# Fitting an antibody Fv to a winged helix-turn-helix domain

This site asks a binder to do two kinds of chemistry at once. It has to cover exposed nonpolar side chains while finding partners for the charged and polar groups scattered among them, since burying those unpaired costs energy. The target is a winged helix-turn-helix domain-containing protein from Colwelliaceae, and the sequence may be just one domain of it. Nothing here is measured: the structures and the effects on binding are all computational predictions.

Target sequence: MSLQRHKGKQQVTVMGSLSICKGSRQVKVDKQEVNLTSLEFNLLTLLMKHSPELLPRASIIKQLFHGAEHKQQVINIHISNLRKKLQHYSSGLSIQAMRGQGYYLVVEKSPL

Starting Fv: VH: EVKLQESGPSLVKPSQTLSLTCSVTGDSISLGYWSWIRQFPGNRLEYMGFVEYSGKAYYNPSLKSRISITRDTSKNQYYLDLNSVTTEDTAVYYCANSLLEYWGQGTTVTVSS VL: DIELTQSPATLSVTPGNSVSISCRASQSPTNSYLRNFLFWYQQKSHESPRLLIKYLTRLQSGIPSRFSGSGSGTDFTLSINSVETEDLAVYFCQQMYDEYTTFGGGTKLEIK

The two are predicted to dock like this:
């Protein structure tokens, strides 16, 4: 009854110049669509949920890899790829690392 | 729920090596990072260092020449070795998980002749 | 290196009154994104520290809402509204900075 009205509602999360519609999994910077892999999208969403707090590596494994500990070897690669895309599209977001502990997403400081 | 438990000797002689074990249940020490903290008489806390998921350790510069933090993932344990102790190393020693949300109960170590 | 100075060293309060505990950093972190990485702990007699406040203002799960954190720059505050007798403890601030961290010297809260 009421559920059909909720499904017509767009949920858009904005951070920096980046916007995400979680229902459609569409990511944009301004009007330009950003193509993320499914993993990159889930990682970005998790970083945004925790921002500006540290997202521990253990949380990435538990939430995105269902506790598969061998996937720790590739987290840095996925972060690097996501970071490159955020920079390429001028999202205004920065993925910071706390060495050996995890990552956190912040809005880049403007000099002005 | 993560639980941490320190174990080791309560008395160590000056110039010896203090060796402690942290036994972890409820989480894998192969995930995240795992810390040692100590508390001196008079309540002052000192962060000693941590071991990360890869097994690499990072140390407080004030302890760098004397400290070693290692782990055994098969036992789900990680370890503190502090060399060349003096009476100034008398403290309660804690292990703790990532972001220091869960602490062990602490173990009192006295350095005395 | 960043030193955290807490004041007062001891604070005595009647139950029902409110108190504030100060923590001052000797300098801001070089990486300005880390300035929100300030945490508060409670330590009751013969217990290990318990996390109260994370990331400057966020209340840890299971902690009563009478506890709150605030601050900016190098000056930070833990507030306890309507102190209860169970709040007898030593309180510590902690600033997380890269691969190691420092703690404040502690503030002992005594109940009249």
């Amino acid at each position: 009854m009421s559920l059909q009205r909720h499904k017509g509602k767009q949920q858009v999360t904005v951070m920096g110049s980046l916007s995400i519609c979680k229902g459609s999994r569409q990511v944009k910077v301004d009007k330009q669509e950003v193509n993320l892999t499914s993993l990159e999208f889930n990682l970005l969403t998790l970083l945004m949920k925790h921002s500006p707090e540290l997202l521990p590596r253990a949380s990435i494994i538990k939430q995105l890899f269902h506790g598969a500990e061998h996937k720790q070897q590739v987290i840095n690669i996925h972060i690097s790829n996501l970071r490159k895309k955020l920079q390429h599209y001028s999202s205004g977001l920065s993925i910071q690392a706390m060495r050996g502990q995890g990552y956190y997403l912040v809005v880049e400081k403007s000099p002005l | 729920e993560v639980k941490l438990q320190e174990s080791g000797p309560s008395l160590v002689k000056p110039s010896q090596t203090l060796s402690l074990t942290c036994s972890v249940t409820g989480d894998s020490i192969s995930l995240g990072y795992w810390s040692w903290i100590r508390q001196f008489p008079g309540n002052r806390l000192e962060y000693m260092g941590f071991v990360e998921y890869s097994g690499k350790a990072y140390y407080n510069p004030s302890l760098k020449s004397r400290i070693s933090i290692t782990r055994d993932t098969s036992k789900n344990q990680y370890y503190l070795d502090l060399n060349s102790v003096t009476t100034e190393d008398t403290a309660v020693y804690y292990c703790a998980n990532s972001l220091l949300e869960y602490w062990g109960q602490g173990t009192t170590v006295t350095v005395s002749s | 290196d960043i030193e955290l100075t807490q004041s007062p060293a001891t604070l005595s309060v009647t139950p029902g009154n409110s108190v504030s505990i100060s923590c001052r950093a000797s300098q801001s972190p070089t990486n300005s994104y880390l300035r929100n990485f300030l945490f508060w702990y409670q330590q009751k007699s013969h217990e290990s520290p318990r996390l109260l406040i994370k990331y400057l203002t966020r209340l840890q799960s299971g902690i009563p809402s009478r506890f709150s954190g605030s601050g900016s720059g190098t000056d930070f505050t833990l507030s306890i509204n309507s102190v209860e007798t169970e709040d007898l403890a030593v309180y510590f601030c902690q600033q997380m900075y890269d691969e190691y961290t420092t703690f404040g010297g502690g503030t002992k809260l005594e109940i009249k």

Binder residues are marked HC (heavy chain) or LC (light chain), and unmarked residues belong to the target. Numbering runs sequentially along each chain rather than following an antibody scheme.

At the start, the HC reaches helical residues R57, A58, I61, K62, E69 and Q72, plus the turn from R99 to Q101. The LC covers the E53 and L54 loop and strand residues M98, Y104 and V106. Each mutant is built on and compared with the baseline, meaning the best design so far.

## 1. HC S28R with LC Y33V/F37T/D98K

HC S28 hydrogen bonds to E69. LC Y33 rests on Y104 and V106, LC F37 covers L54, M98 and Y104, and LC D98 only grazes M98, R99 and Q101.

Computed binding stays about level, and the baseline stands. HC R28 forms a salt bridge with E69 and a hydrogen bond to the G67 backbone, while LC V33 adds P52 to its contacts. However, LC T37 has no steady partner, LC Y55 loses its packing on L54, and LC K98 remains marginal. The gains may simply offset the lost aromatic cover.

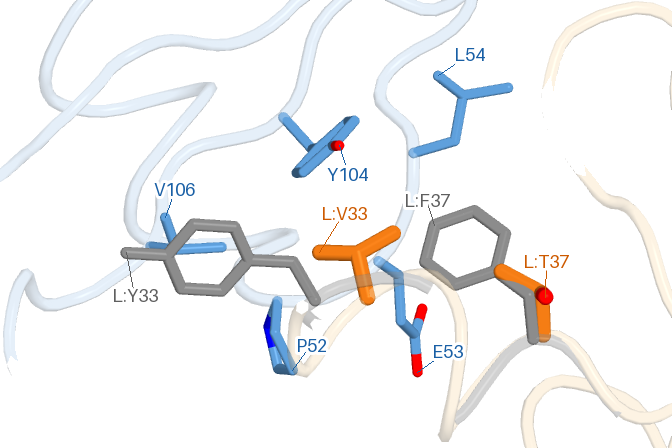
LC Y33V/F37T near P52, L54, Y104 and V106, with the old binder laid onto the new pose, old side chains gray, new ones orange and target residues blue. In every panel, a dashed line is a polar contact in that particular model; a bond that most other predictions lack is treated as absent in the text.

## 2. LC N31G/Y33R

Both positions, in CDR-L1, address Y104. LC N31 hydrogen bonds to it, and LC Y33 packs against it and V106.

Computed binding goes down sharply, so neither substitution is kept. The mutant has no reliable pose from which to read contacts. Removing a hydrogen-bonding side chain and an aromatic ring together may leave the loop poorly anchored.

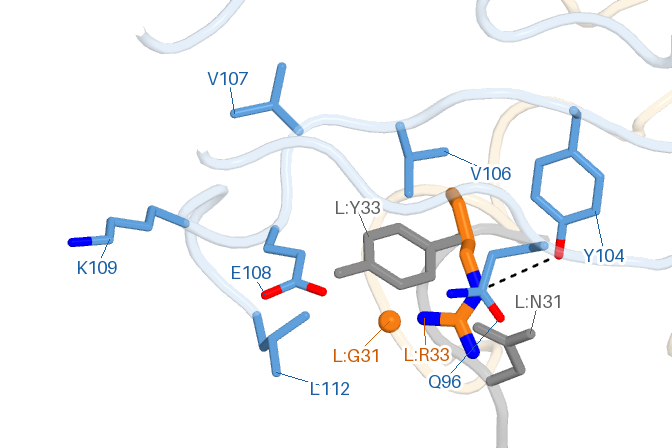
LC N31G/Y33R with target residues including Q96, Y104, V106 and E108.

## 3. HC S28L with LC S32R/Y33R/L34I

HC S28 supplies the hydrogen bond to E69. LC S32 has no regular partner, whereas LC Y33 and LC L34 both lean on Y104.

The result is a large drop in computed binding, and the starting design remains the baseline. Again the complex is too uncertain to interpret. Leucine cannot replace the serine's hydrogen bond, and adjacent arginines could disturb CDR-L1, but no single substitution can be blamed.

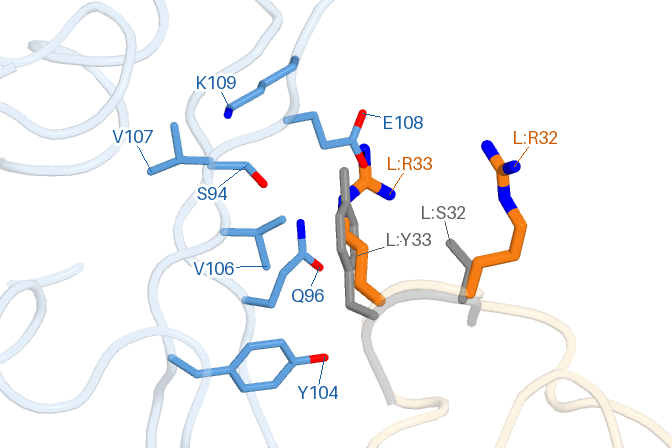
LC S32R/Y33R alongside Q96, Y104, V106, E108 and K109.

## 4. LC T30P/N31K

LC T30 makes no lasting contact with the target, and its neighbor LC N31 hydrogen bonds to Y104.

Computed binding goes up, and this pair enters the baseline. LC K31 now hydrogen bonds to Q96 instead, and HC Y58 picks up G100. LC P30 stays clear of the target. Lysine's reach plausibly suits Q96 and proline may stiffen the loop, though their effects are not separated.

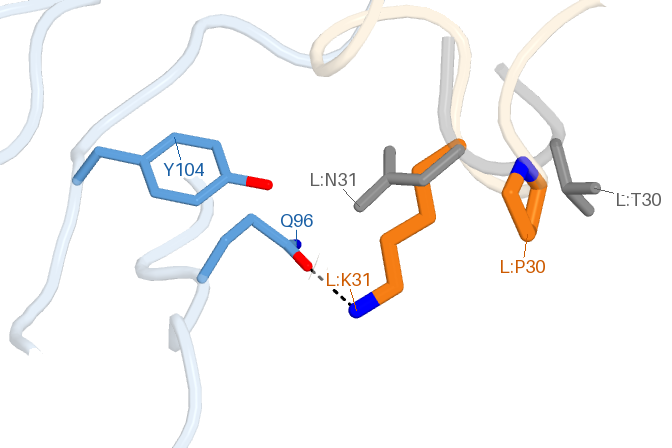
LC T30P/N31K beside Q96 and Y104.

## 5. LC Y33I/N36R

LC Y33 lies across Y104 and V106, while LC N36 has no consistent target contact.

Up goes computed binding, and both substitutions are carried forward. LC I33 keeps both partners and adds P52, just as valine did in mutant 1. LC R36 brushes P52, and LC F37 gains E53. A compact, branched side chain seems to fit this nonpolar patch well, although the arginine may share the credit.

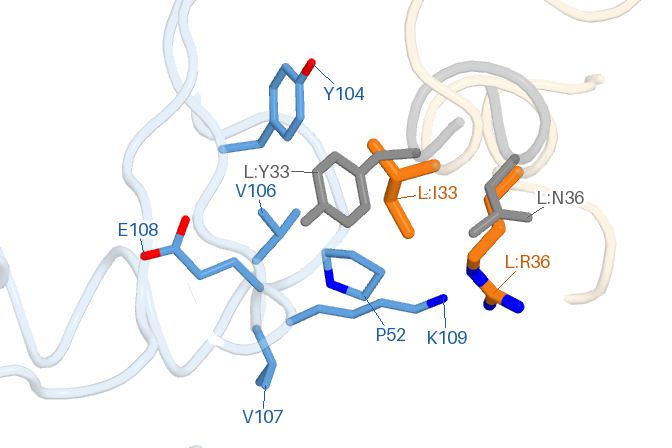
LC Y33I/N36R with P52, Y104, V106 and neighboring target residues.

## 6. HC E52D with LC K31N

HC E52 sits against G100. LC K31 hydrogen bonds to Q96, and this substitution restores the original asparagine.

Computed binding goes down, leaving mutant 5 as the baseline. HC D52 still meets G100, LC N31 returns to Y104, and HC S30 gains a hydrogen bond to E69. Together with mutant 4, this suggests that the lysine's link to Q96 is worth more than the asparagine's to Y104, though a cost from the shorter acid is not excluded.

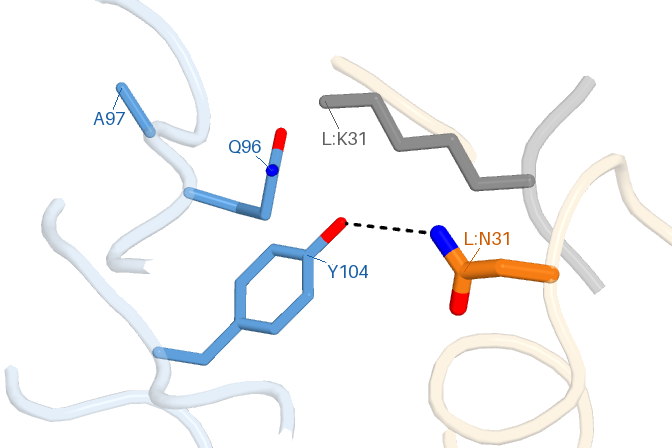
LC K31N next to Q96, A97 and Y104.

## 7. HC S28M with LC Y55L

HC S28 hydrogen bonds to E69. LC Y55, in CDR-L2, packs against E53 and hydrogen bonds to the L54 backbone.

This pair sends computed binding far down and is dropped. HC M28 finds no steady partner, and LC L55 keeps only the E53 packing. LC I33 also loses P52, and LC F37 loses E53. HC S30 picks up E69, but that apparently cannot make up for removing two hydrogen-bonding hydroxyls.

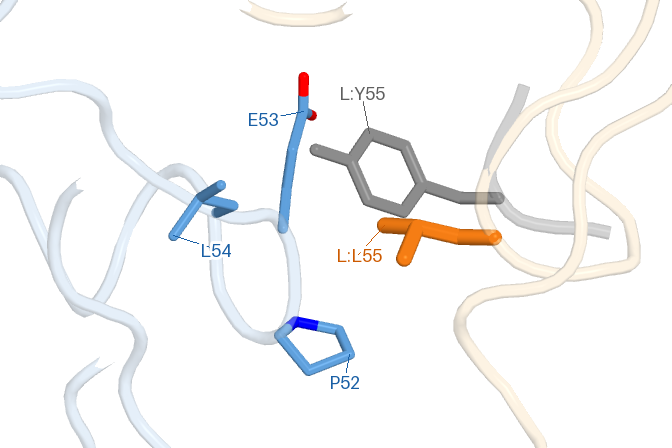
LC Y55L by the P52, E53 and L54 loop.

## 8. HC K56W with LC D98I

HC K56 sits close to the like charge of R99. In the current baseline, LC D98 makes a backbone hydrogen bond with Q101.

Computed binding falls steeply, so the baseline is unchanged. Relieving charge repulsion might be expected to help, but no dependable pose emerges to show what happens. A bulky indole or a beta-branched isoleucine may fit poorly around this turn.

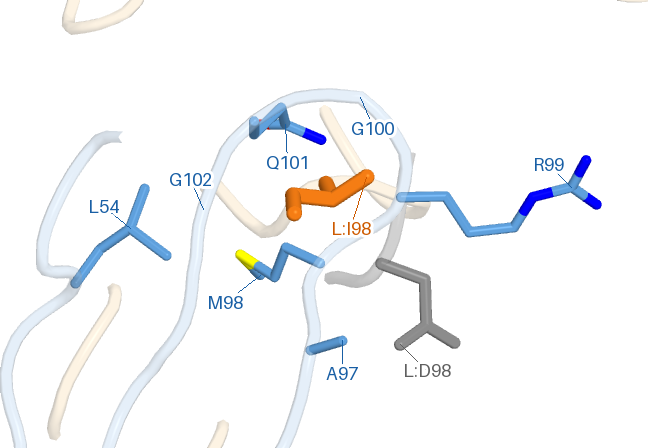
LC D98I near M98, R99, G100 and Q101, with the mutant laid onto the earlier design's pose.

## 9. HC S28A with LC R58Y

These substitutions replace the partners of two target glutamates. HC S28 hydrogen bonds to E69, and LC R58 packs on E53 and forms a salt bridge with it.

Computed binding goes down a long way, and both are discarded. HC A28 scarcely reaches E69. LC Y58 still lies against E53 but offers no countercharge. The likely lesson is that touching a carboxylate is a poor replacement for pairing with it.

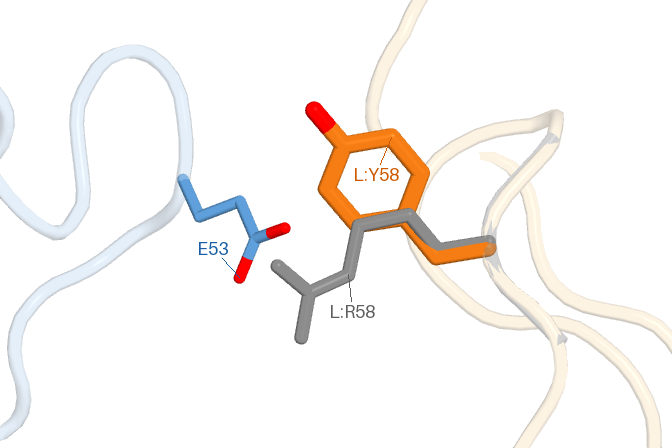
LC R58Y beside E53.

## 10. HC D27K/Y53Q

HC D27 forms a salt bridge with K62. HC Y53 hydrogen bonds to R57 and packs against both R57 and Q72.

A large fall in computed binding keeps mutant 5 in place. HC K27 has no stable contact, as might be expected of a lysine near another lysine. HC Q53 retains the packing but loses the hydrogen bond. HC S30 gains E69, yet HC L31 loses K62, LC I33 loses P52 and LC L34 loses Y104. Weakening the grip on the helices may shift the whole Fv.

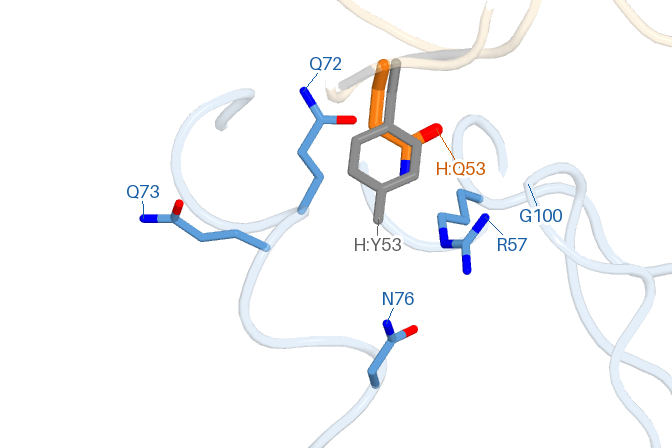
HC Y53Q among R57, Q72, Q73, N76 and G100.

## 11. HC D27W/Y33L/F50T with LC Y55M

HC D27 pairs with K62. HC Y33 hydrogen bonds to and packs on Q101, HC F50 covers G100 and Q101, and LC Y55 engages E53 and the L54 backbone.

Computed binding ends up far below the baseline, and nothing is kept. There is no trustworthy pose. Giving up a salt bridge and three interface rings at once probably removes too much support, with the individual costs unknown.

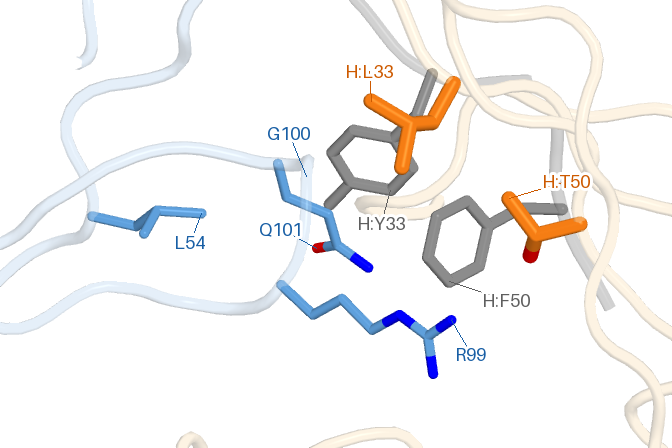
HC Y33L/F50T with L54, R99, G100 and Q101.

## 12. HC E52D with LC K31N/I33R/L34R

HC E52 touches G100, and LC K31 bonds to Q96. LC I33 covers P52, Y104 and V106, with LC L34 also on Y104.

Computed binding is essentially unchanged, so the baseline stays. LC R33 packs on Q96 and V106 and forms a salt bridge with E108. LC R34 lies on M98 and Y104, hydrogen bonding to Y104 and the A97 backbone. HC D52 keeps G100, LC N31 makes only glancing contacts, and LC F37 loses E53 and L54.

This is mutant 6 plus two arginines, so together they appear to recover its deficit. Arginine at LC 33 is therefore workable in some settings, despite mutants 2 and 3.

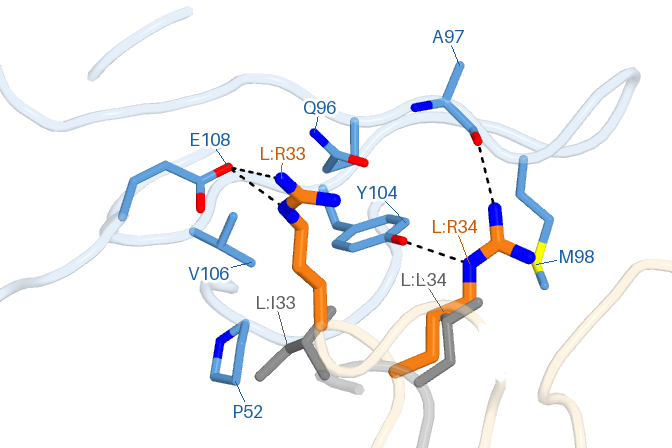
LC I33R/L34R with Q96, A97, M98, Y104, V106 and E108.

## 13. LC I33Y/D98N

LC I33, which contacts P52, Y104 and V106, reverts to tyrosine. LC D98, with its backbone hydrogen bond to Q101, becomes an amide.

Here computed binding goes down, and the pair is set aside. LC Y33 keeps Y104 and V106 but misses P52. LC N98 has no persistent contact, and LC K31 loses its bond to Q96. This fits a preference for isoleucine over tyrosine at LC 33, although the lost Q101 contact could matter too.

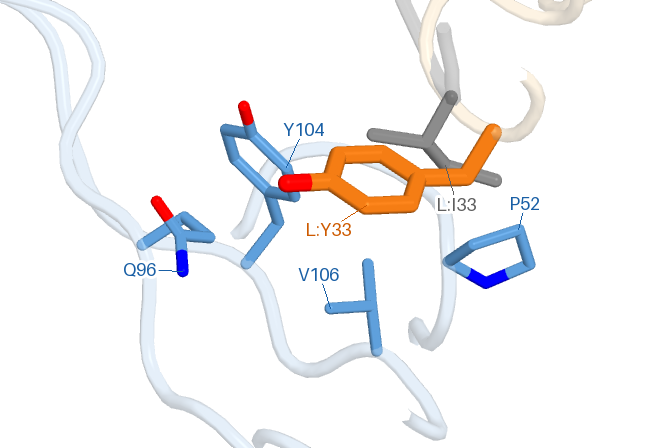
LC I33Y with P52, Q96, Y104 and V106.

## 14. HC L31R/Y53S with LC I33Q/R36P

HC L31 nestles among A58, I61, K62 and E69, and HC Y53 engages R57 and Q72. LC I33 covers P52, Y104 and V106, while LC R36 just skims P52.

Computed binding drops heavily, and mutant 5 remains the baseline. No pose is convincing enough to explain why. Plausibly, polar replacements strip nonpolar packing from both ends of the interface, and proline may also distort CDR-L1.

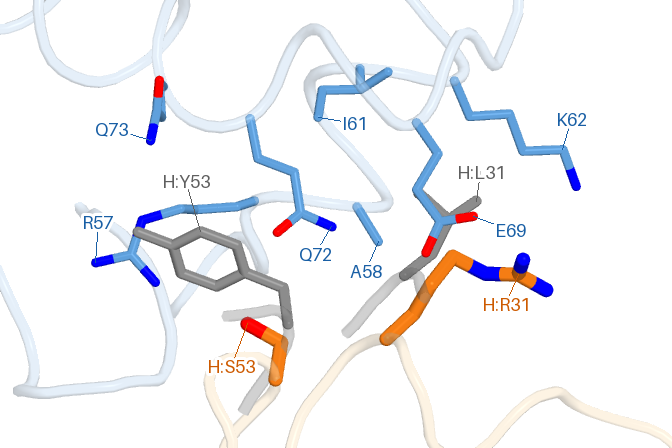
HC L31R/Y53S facing R57, A58, I61, K62, E69 and Q72.

## 15. HC Y33W/E52D/S98G with LC D98L

HC Y33 packs on and hydrogen bonds to Q101, and HC E52 meets G100. HC S98 has no steady partner, and LC D98 makes its backbone hydrogen bond with Q101.

Computed binding goes up, making this the new baseline. HC W33 gives up the hydrogen bond but spans L54 and Q101, and LC L98 packs on M98, R99 and Q101. HC D52 keeps G100, while HC G98 stays out of contact. Nearby, HC Y53 gains G100 and LC Y97 takes over M98 from LC M96. The contacts of HC S30 with Q72 and LC F37 with E53 disappear.

Broader nonpolar cover around the turn probably outweighs the lost hydrogen bonds, but none of the four substitutions is tested alone.

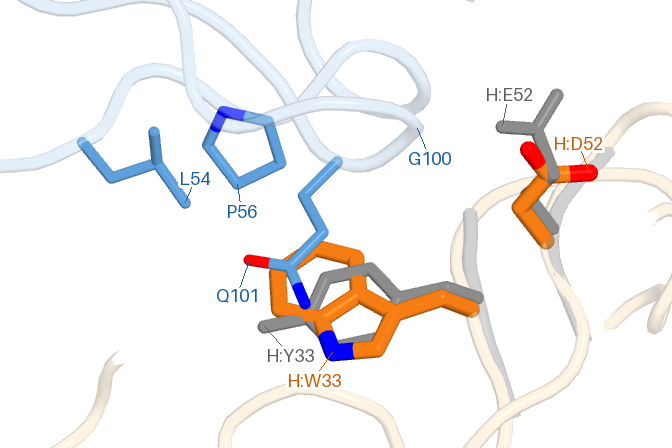
HC Y33W/E52D with L54, P56, G100 and Q101.

## What this target wants from a binder

Mutant 15 is the best design overall, combining HC Y33W/E52D/S98G with LC T30P/N31K/Y33I/N36R/D98L. Its computed binding is far above that of the starting Fv, and its interface is predicted with confidence.

Final Fv: VH: EVKLQESGPSLVKPSQTLSLTCSVTGDSISLGWWSWIRQFPGNRLEYMGFVDYSGKAYYNPSLKSRISITRDTSKNQYYLDLNSVTTEDTAVYYCANGLLEYWGQGTTVTVSS VL: DIELTQSPATLSVTPGNSVSISCRASQSPPKSILRRFLFWYQQKSHESPRLLIKYLTRLQSGIPSRFSGSGSGTDFTLSINSVETEDLAVYFCQQMYLEYTTFGGGTKLEIK

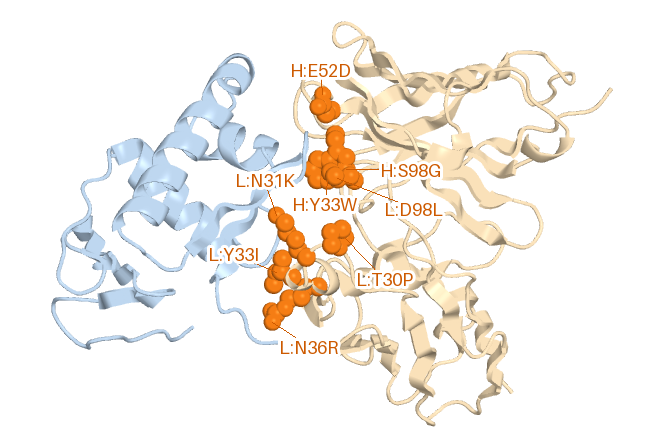
The final complex, with the target pale blue, the binder pale orange and side chains that differ from the start as orange spheres.

On the helical side, the predictions favor an acid at HC 27 for K62, a hydrogen bond donor at HC 28 for E69, leucine at HC 31 against A58 and I61, and tyrosine at HC 53 for R57. At the E53 and L54 loop, they favor tyrosine at LC 55 and a positive charge at LC 58.

On the strands, the favored combination is lysine at LC 31 reaching Q96, isoleucine at LC 33 over P52, Y104 and V106, and nonpolar residues at LC 34 and LC 37. Paired arginines at LC 33 and LC 34 are a possible alternative. From M98 to Q101, the predictions favor packing by HC W33, HC F50, HC Y58, LC Y97 and LC L98, with LC E99 supplying a countercharge for R99.

The predictions argue against leaving E53, K62 or E69 without their polar partners, placing like charge opposite K62, or removing several packing residues at once. Added hydrophobicity is not enough by itself, since LC 98 is leucine in the best design and isoleucine in a much poorer one. Because every mutant changes more than one residue, these preferences are best supported as combinations.